The binder covers a surface of loops and adjoining helices on an anti-sigma factor antagonist from Lentzea. This surface includes acidic residues, an exposed phenylalanine and a helix that presents arginines beside small nonpolar side chains.

Target sequence: MRMSEHVPDVPDSVTATEVDGVPVVRVTGEVDEHTVEPIRSALTAQFDRHSPAIVLDLCATTFFGSTGLSVLVESQQRAENQDVVFAVVAPQRAVLRPMAVTGVDRVVHVHQTLPDALAAVRIQLVS

Starting minibinder, 76 residues: MSVVEEILELGERKFGRYRRFKNLFIMLLRRYGREEGFDVEEFLREVKRRVSEAESMKEAQDAIFDVIEEARRRRQ

Co-folded model of the target and the binder:
């Protein structure tokens, strides 16, 4: 891999991987109006593939603003429209408190760890 | 200067990087000031007091959430 010229501090990143056949979009760093578009694009790519489930992993997210809440609601709505199981991983207060105060946590199912989210997804897919 | 801007400026002076909560703050104020019927003036006064008394960024960040949650409990 060529070290670019560079990405010497990429605190903000979005990656997509698969864990046990389930797509996992992982966000590192801040979620705000300046960083949100790569997140939307990664999620859209997974929805376009019609995966039966998608996990958004926010455990490395350091800031979560109103734009992040919008992405969660948008993603859940699209998941419902496509019969996709959508789950979120976020143990930190920076994500959990905005979700709780706005009631987004009643719409979007959030889990403490990736293994917990994957287990919940598998249960929902067989039901 | 609006009370919202006073609060943001206060948090920024004390801790730095507090103004980035502006959009979340405004969204919460609009949503819960109107939809839950609590007194917006009292809400802002209480948030300002908590930010002024905060000893950490965490406490200052939590101020608006704490005020909303306490207001909800008072209705119970």
């Amino acid at each position: 891999m060529r070290m670019s010229e560079h990405v010497p501090d990429v605190p903000d990143s979005v990656t997509a991987t698969e864990v046990d056949g389930v797509p996992v979009v992982r966000v590192t760093g801040e979620v705000d109006e300046h960083t949100v578009e790569p997140i939307r694009s990664a999620l859209t790519a997974q929805f376009d593939r019609h995966s039966p489930a998608i996990v958004l992993d926010l455990c490395a997210t350091t800031f979560f603003g109103s734009t992040g809440l919008s992405v969660l609601v948008e993603s859940q709505q699209r998941a419902e429209n496509q019969d996709v199981v959508f789950a979120v991983v976020a143990p930190q207060r920076a994500v959990l408190r905005p979700m709780a105060v706005t009631g987004v946590d009643r719409v979007v199912h959030v889990h403490q760890t990736l293994p917990d989210a994957l287990a919940a997804v598998r249960i929902q897919l067989v039901s | 200067m609006s009370v919202v801007e006073e609060i943001l400026e206060l948090g920024e002076r004390k801790f730095g990087r507090y103004r980035r909560f502006k959009n979340l703050f405004i969204m919460l104020l609009r949503r819960y000031g109107r939809e839950e019927g609590f007194d917006v003036e009292e809400f802002l006064r209480e948030v300002k007091r908590r930010v002024s008394e905060a000893e950490s960024m965490k406490e200052a960040q939590d101020a608006i959430f704490d005020v909303i949650e306490e207001a909800r409990r008072r209705r119970q």

Initially, binder helix 2 and the preceding loop meet target E30, F63, S66, L69, V101 and T102, while binder helix 4 lies against target R93, R97, P98 and V101. All structures and substitution effects are computed predictions, not measurements. Each candidate is built from and compared with the reference, the best design so far.

## Candidate 1: N23M and R34N

Introducing N23M and R34N is predicted to lower binding. In the reference, binder N23 only grazes target E33 and S66, and binder R34, also in helix 2, has no steady partner. The candidate cannot be placed reliably, and these sparse contacts do not explain the loss.

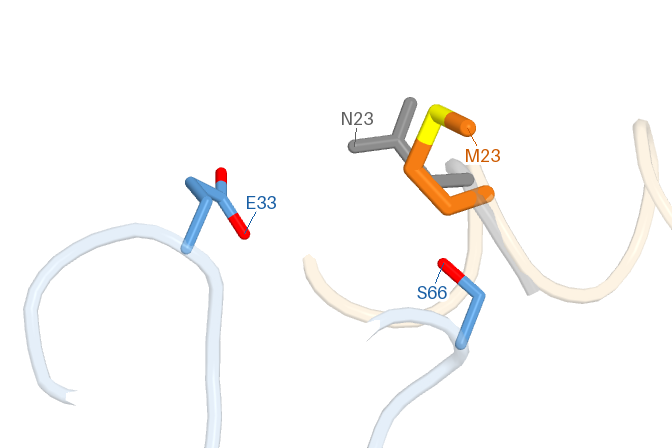
N23M is overlaid on the earlier pose near target E33 and S66, with the old side chain gray, the new one orange and target residues blue. Only one of the repeated predictions is pictured each time, with dashes for its possible hydrogen bonds; the text follows the consensus of the predictions, so the two can differ.

## Candidate 2: R31Q and F65D

The R31Q/F65D variant's predicted affinity falls sharply, and its position becomes uncertain. In the reference, binder R31 hydrogen-bonds to the target T102 backbone, while binder F65 in helix 4 rests on target R97, P98 and V101. Aspartate probably covers this largely nonpolar patch poorly, although either substitution could be responsible.

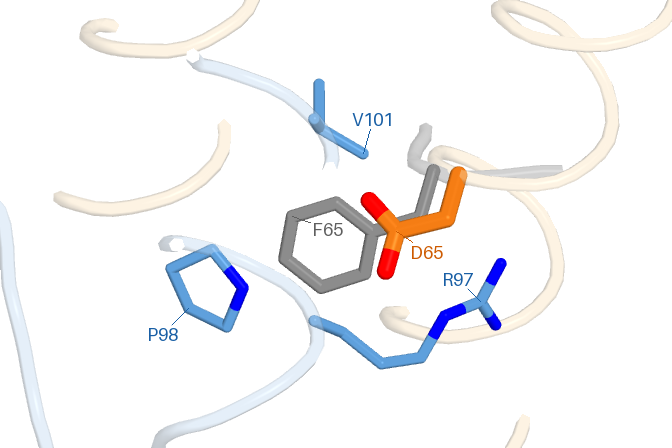
F65D is overlaid on the earlier pose beside target R97, P98 and V101.

## Candidate 3: D62W

The binder bearing D62W is predicted to engage the target less tightly than the reference does. Binder D62 in helix 4 forms salt bridges with target R93 and R97. No dependable pose emerges for the candidate, but a bulky, neutral tryptophan cannot supply that charge pairing, which plausibly explains the decline.

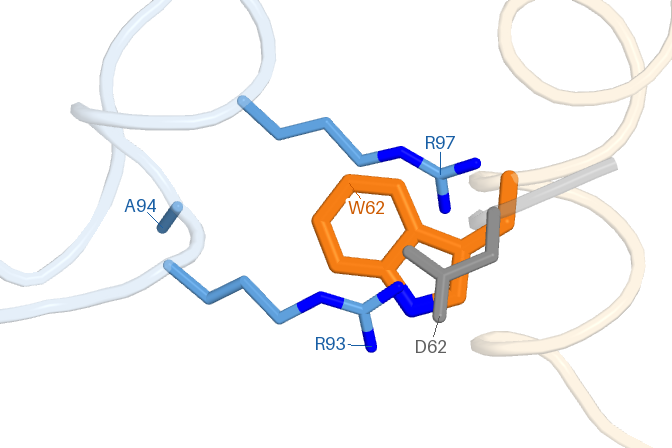
D62W is shown with target R93, A94 and R97.

## Candidate 4: M27N

The net prediction for M27N is poorer binding. Binder M27 in helix 2 lies against target S66 and L69. The shorter, polar asparagine probably gives up nonpolar contact, though its placement is uncertain.

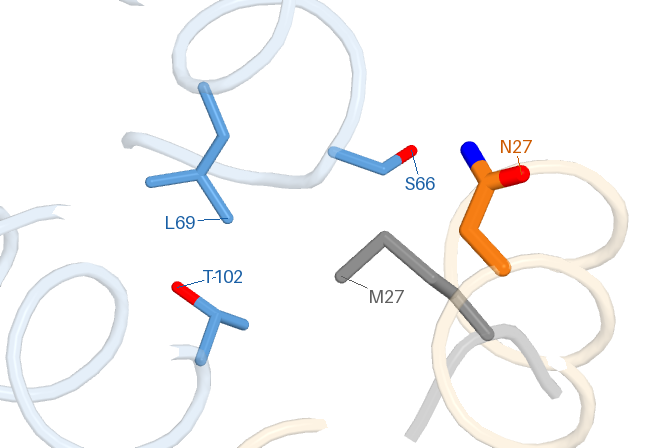
M27N is shown with target S66, L69 and T102.

## Candidate 5: R17L and Y32R

With R17L and Y32R, the binder is expected to bind far worse. Binder loop residue R17 pairs with target E30, while binder Y32 in helix 2 contacts target V101 and T102 and hydrogen-bonds to their backbone. The substitutions remove a charge at one site and an aromatic ring at the other. Their effects cannot be separated, and the new contacts are unresolved.

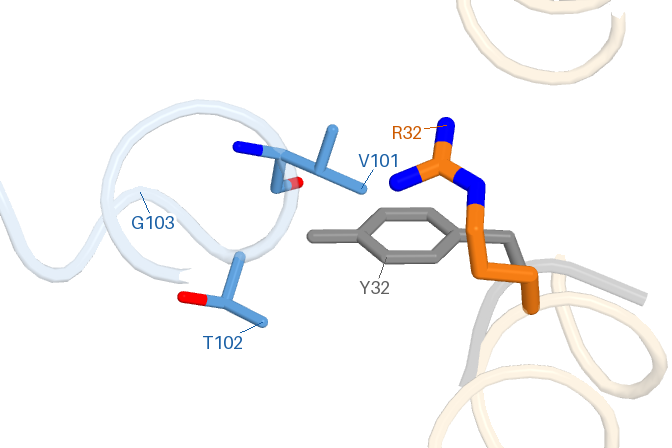
Y32R is overlaid on the earlier pose beside target V101, T102 and G103.

## Candidate 6: N23K and M27S

Introducing N23K and M27S is predicted to lower binding greatly, with no reliable pose. Serine, like asparagine earlier, probably cannot replace the packing of binder M27 against target S66 and L69. Lysine at the lightly engaged binder position 23 may also contribute. The starting design remains the reference.

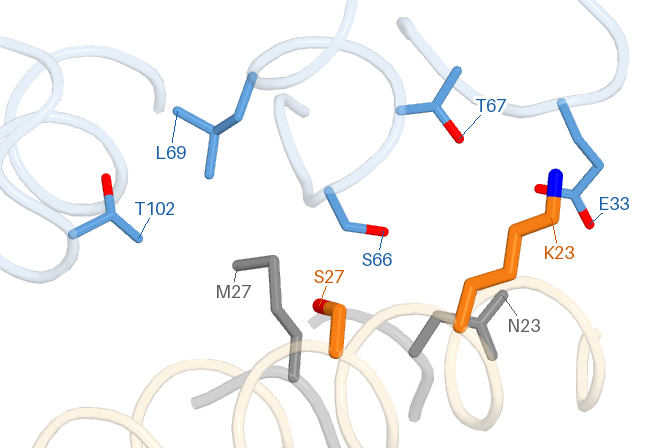
M27S and N23K are shown with target E33, S66, T67, L69 and T102.

## Candidate 7: R20D

The R20D variant's predicted affinity increases greatly, making it the new reference. Binder R20, early in helix 2, pairs with target E30 and leans on F63. With aspartate, the pose shifts: D20 sits against target G65 and S66 and hydrogen-bonds to the backbone and side chains of S66 and T67. Its own backbone bonds to target E33 and S66.

Target S66 and T67 begin a helix, where exposed backbone amides suit a short carboxylate. This capping probably outweighs the nearby negative charge of target E33. Elsewhere, binder R17 gains a salt bridge with target D32, while binder F21 and K58 leave target F63 and R93, respectively.

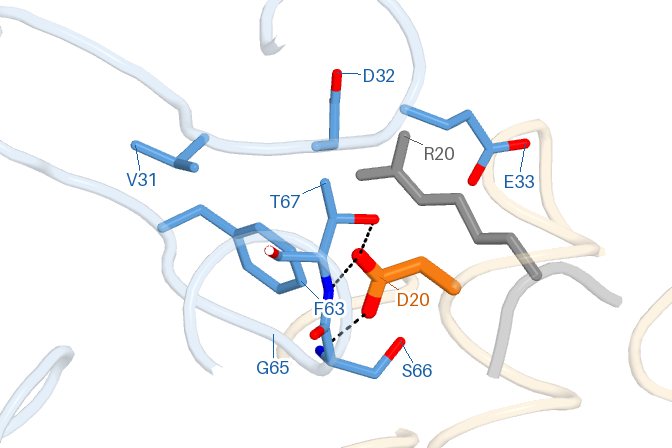
R20D is shown with the old binder overlaid on the new pose, near target D32, E33, F63, G65, S66 and T67.

## Candidate 8: R19K and M57T

The binder bearing R19K and M57T is modelled to engage the target more tightly than the reference does. Binder position 19 keeps its backbone hydrogen bond and packing with target E33. In helix 4, binder T57 retains contact with target F63 and adds hydrogen bonds to target E5. Binder L28 and K58 also gain packing on target V101 and F63, respectively. Neither substitution can be credited alone, and both are carried forward.

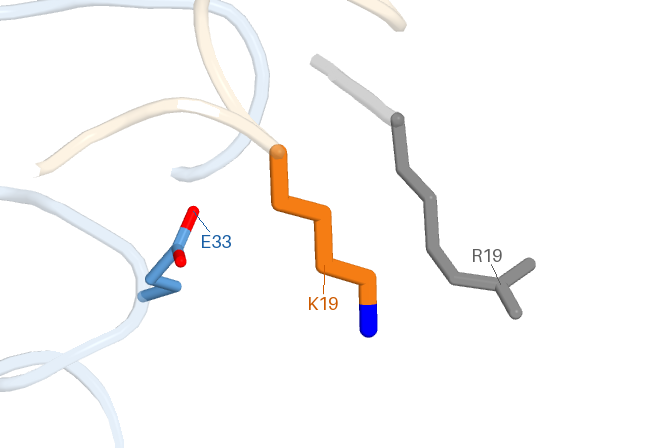
R19K is shown with target E33.

## Candidate 9: G16R and L24P

For G16R with L24P, the computed result is much poorer binding and an uncertain pose. In the reference, the backbone of binder loop residue G16 hydrogen-bonds to target H34, and binder L24 skims target S66, L69 and T102. Replacing glycine may restrict the loop, while proline may disrupt helix 2.

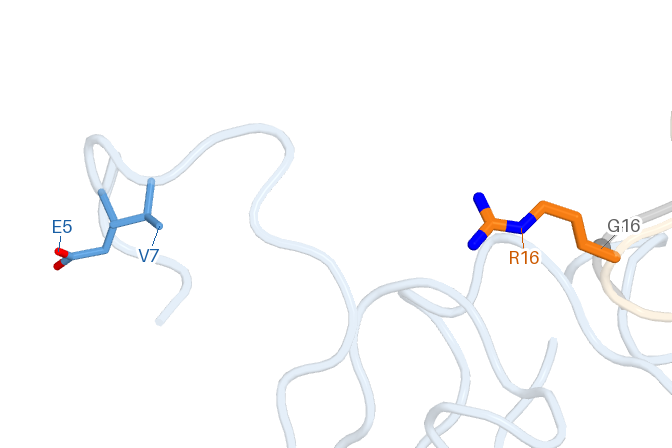
G16R is shown with target E5 and V7.

## Candidate 10: F21A and Q61M

The F21A/Q61M candidate is expected to bind worse. Binder Q61 in helix 4 touches target F63 and hydrogen-bonds to the F64 backbone, and methionine keeps neither interaction. The pose shifts, bringing binder A21 against target F63, while binder R17 loses its salt bridges. Loss of the glutamine amide is a plausible cause, but it is not isolated from F21A.

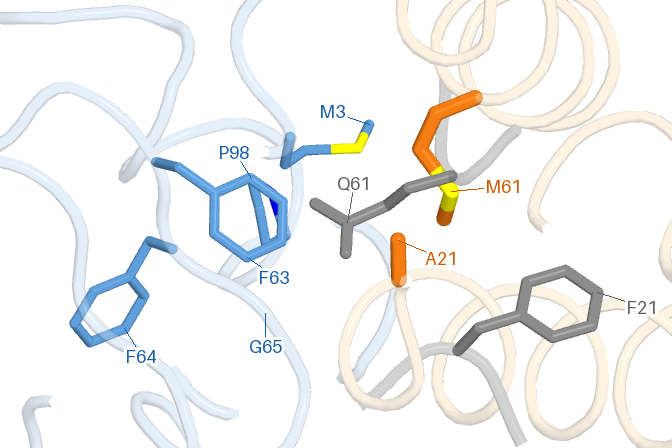
Q61M and F21A are shown with target M3, F63, F64, G65 and P98.

## Candidate 11: F65M

Introducing F65M is predicted to leave binding about the same. Binder M65 covers target R97, P98 and V101 as phenylalanine does, suggesting that this patch needs nonpolar bulk more than an aromatic ring. The reference keeps F65.

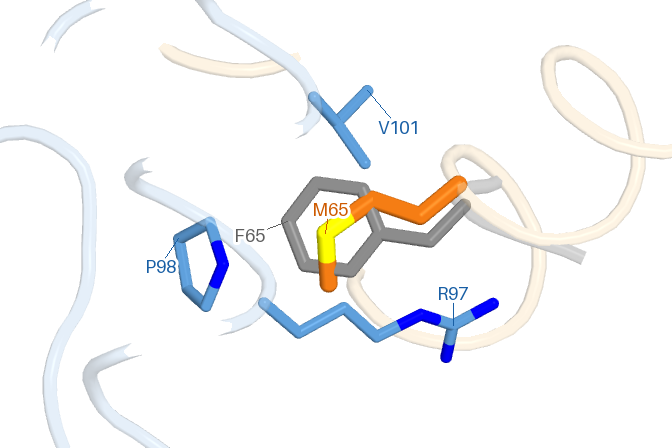
F65M is shown with target R97, P98 and V101.

## Candidate 12: R17V and Y18R

The R17V/Y18R variant's computed affinity decreases sharply. Binder R17 forms salt bridges with target E30 and D32 and contacts F63, whereas valine only brushes target E33. Binder position 18 has marginal contact with E33 before and after. The lost contacts, a branched side chain in the loop or the new arginine in helix 2 could each matter, so the salt bridges cannot be assumed essential.

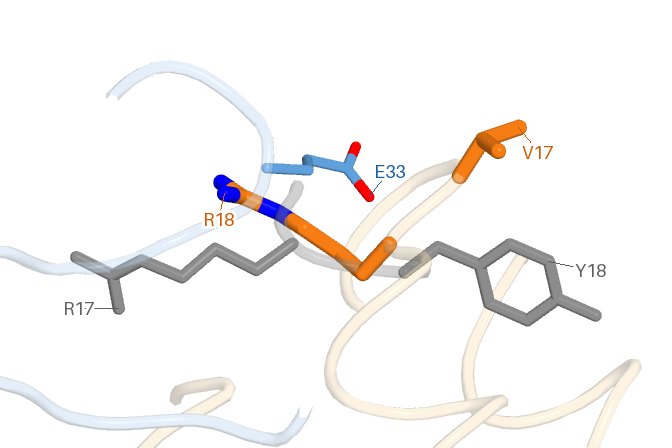
R17V and Y18R are shown near target E33, with the old binder overlaid on the new pose.

## Candidate 13: L24F and S56H

The binder bearing L24F and S56H is predicted to hold the target less tightly than the reference does. Both larger side chains firm up marginal contacts: binder F24 with target T102, and binder loop residue H56 with target E5. However, binder D20 loses its hydrogen bond to the target S66 side chain and approaches the like charge of target D32. These mixed changes do not clearly explain the decline.

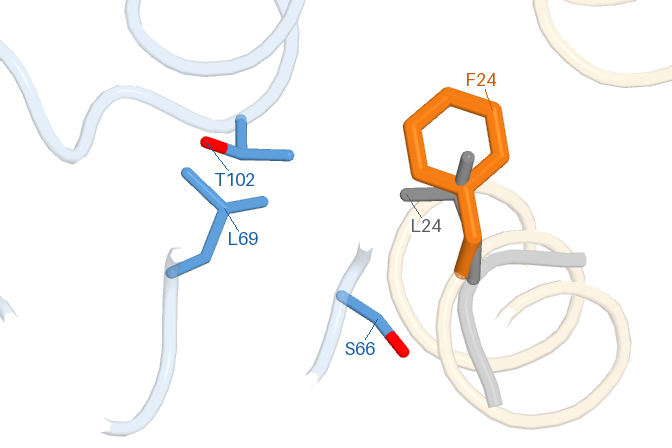
L24F is shown with target S66, L69 and T102.

## Candidate 14: K58W and D66Q

The overall prediction for K58W with D66Q is much poorer binding. In helix 4, binder position 58 contacts target F63 with either side chain, but the salt bridge from binder D66 to target R97 dwindles to a faint contact. The lost charge pair is a likely contributor, although a cost from tryptophan cannot be excluded.

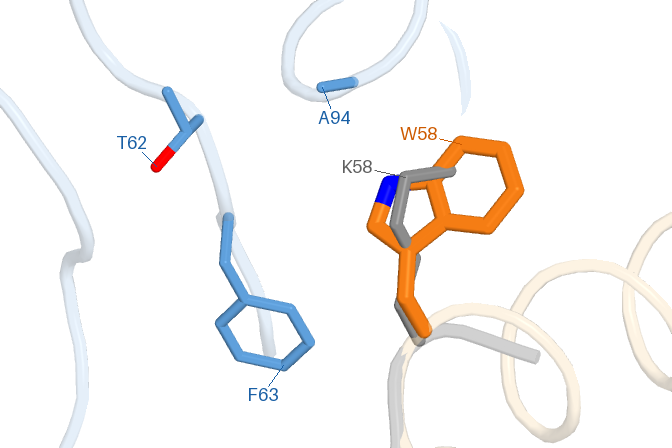
K58W is shown with target T62, F63 and A94.

## Candidate 15: R17A and D62E

With R17A and D62E, the binder is expected to bind better, and both substitutions enter the reference. Binder A17 gives up the salt bridges to target E30 and D32 but still touches D32, so arginine appears dispensable here. Binder D62 pairs only with target R97 at this stage, whereas the longer E62 reaches both R93 and R97. The backbone of binder Y18 also gains a hydrogen bond to target E33. Glutamate's reach may help, but neither substitution is tested alone.

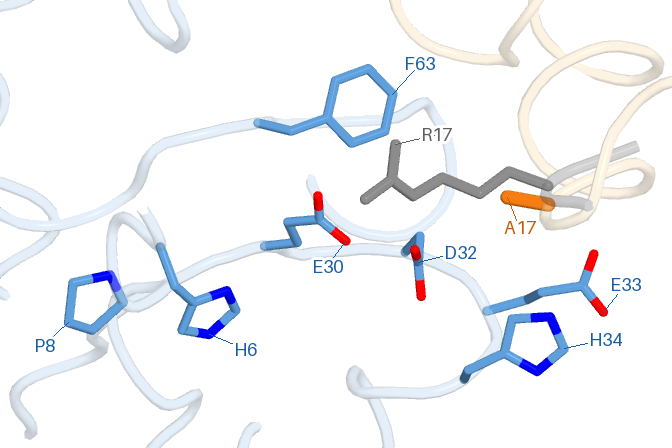
R17A is shown with target residues including E30, D32, E33, H34 and F63.

## Candidate 16: K58R and F65M

Introducing K58R and F65M is predicted to leave binding essentially unchanged. Binder R58 stays against target F63 and adds a hydrogen bond to the target T62 backbone, while binder M65 again covers target R97, P98 and V101. Both substitutions preserve side-chain character, which fits the result. Neither is carried forward.

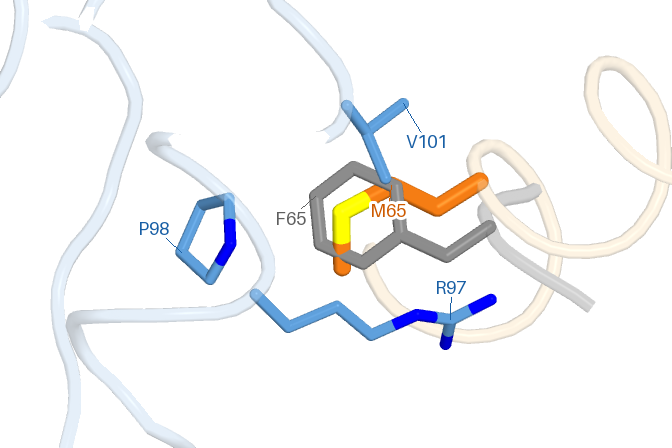
F65M is shown beside target R97, P98 and V101.

## Candidate 17: Y18D and N23M

The Y18D/N23M variant's predicted affinity decreases. Binder position 18 loses its backbone hydrogen bond to target E33 and now places a like charge beside it, while binder G16 and A17 lose their contacts. New packing of binder M23 on target S66 and T67, and a salt bridge from binder K58 to target E30, apparently do not compensate. Repulsion may contribute, but Y18R and N23M each appear in earlier weaker candidates, so it need not be the main cause.

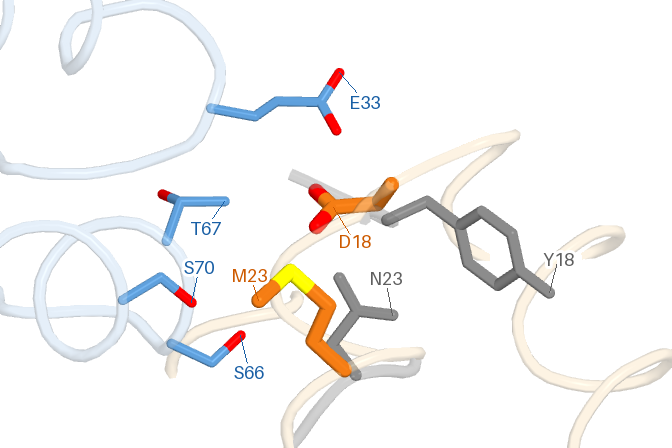
N23M and Y18D are shown with target E33, S66, T67 and S70.

## Final design and target preferences

The best design is candidate 15, which carries R17A, R19K, R20D, M57T and D62E. Its interface is modelled with confidence, and it is predicted to bind far better than the starting design.

Final sequence: MSVVEEILELGERKFGAYKDFKNLFIMLLRRYGREEGFDVEEFLREVKRRVSEAESTKEAQEAIFDVIEEARRRRQ

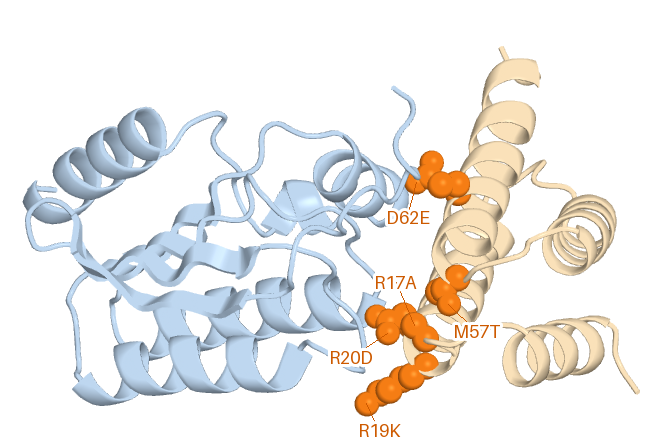
The final complex is shown with the target pale blue, the binder pale orange and side chains that differ from the start as orange spheres.

The predictions most clearly favor aspartate at binder position 20, where it can cap the target helix beginning at S66 and T67. Nearby, binder G16, Y18 and K19 engage target E33 and H34 through backbone hydrogen bonds, and alanine suffices at binder position 17.

Along helix 4, the predictions favor acids at binder positions 62 and 66 facing the target's R93/R97 patch, supported by binder E69. Binder position 65 suits phenylalanine or methionine against target P98 and V101. Binder T57, K58 and Q61 surround target F63, with the glutamine also bonding to the target backbone. From helix 2, nonpolar M27 and L28 cover the target's V101/T102 patch, while binder R31 and Y32 hydrogen-bond to its backbone.

The predictions disfavor a small polar residue at binder position 27 and tryptophan at 62. With less certainty, because the substitutions come in pairs, they also argue against proline within helix 2, charge at 18 or 65, and replacing binder G16, Y32, Q61 or D66.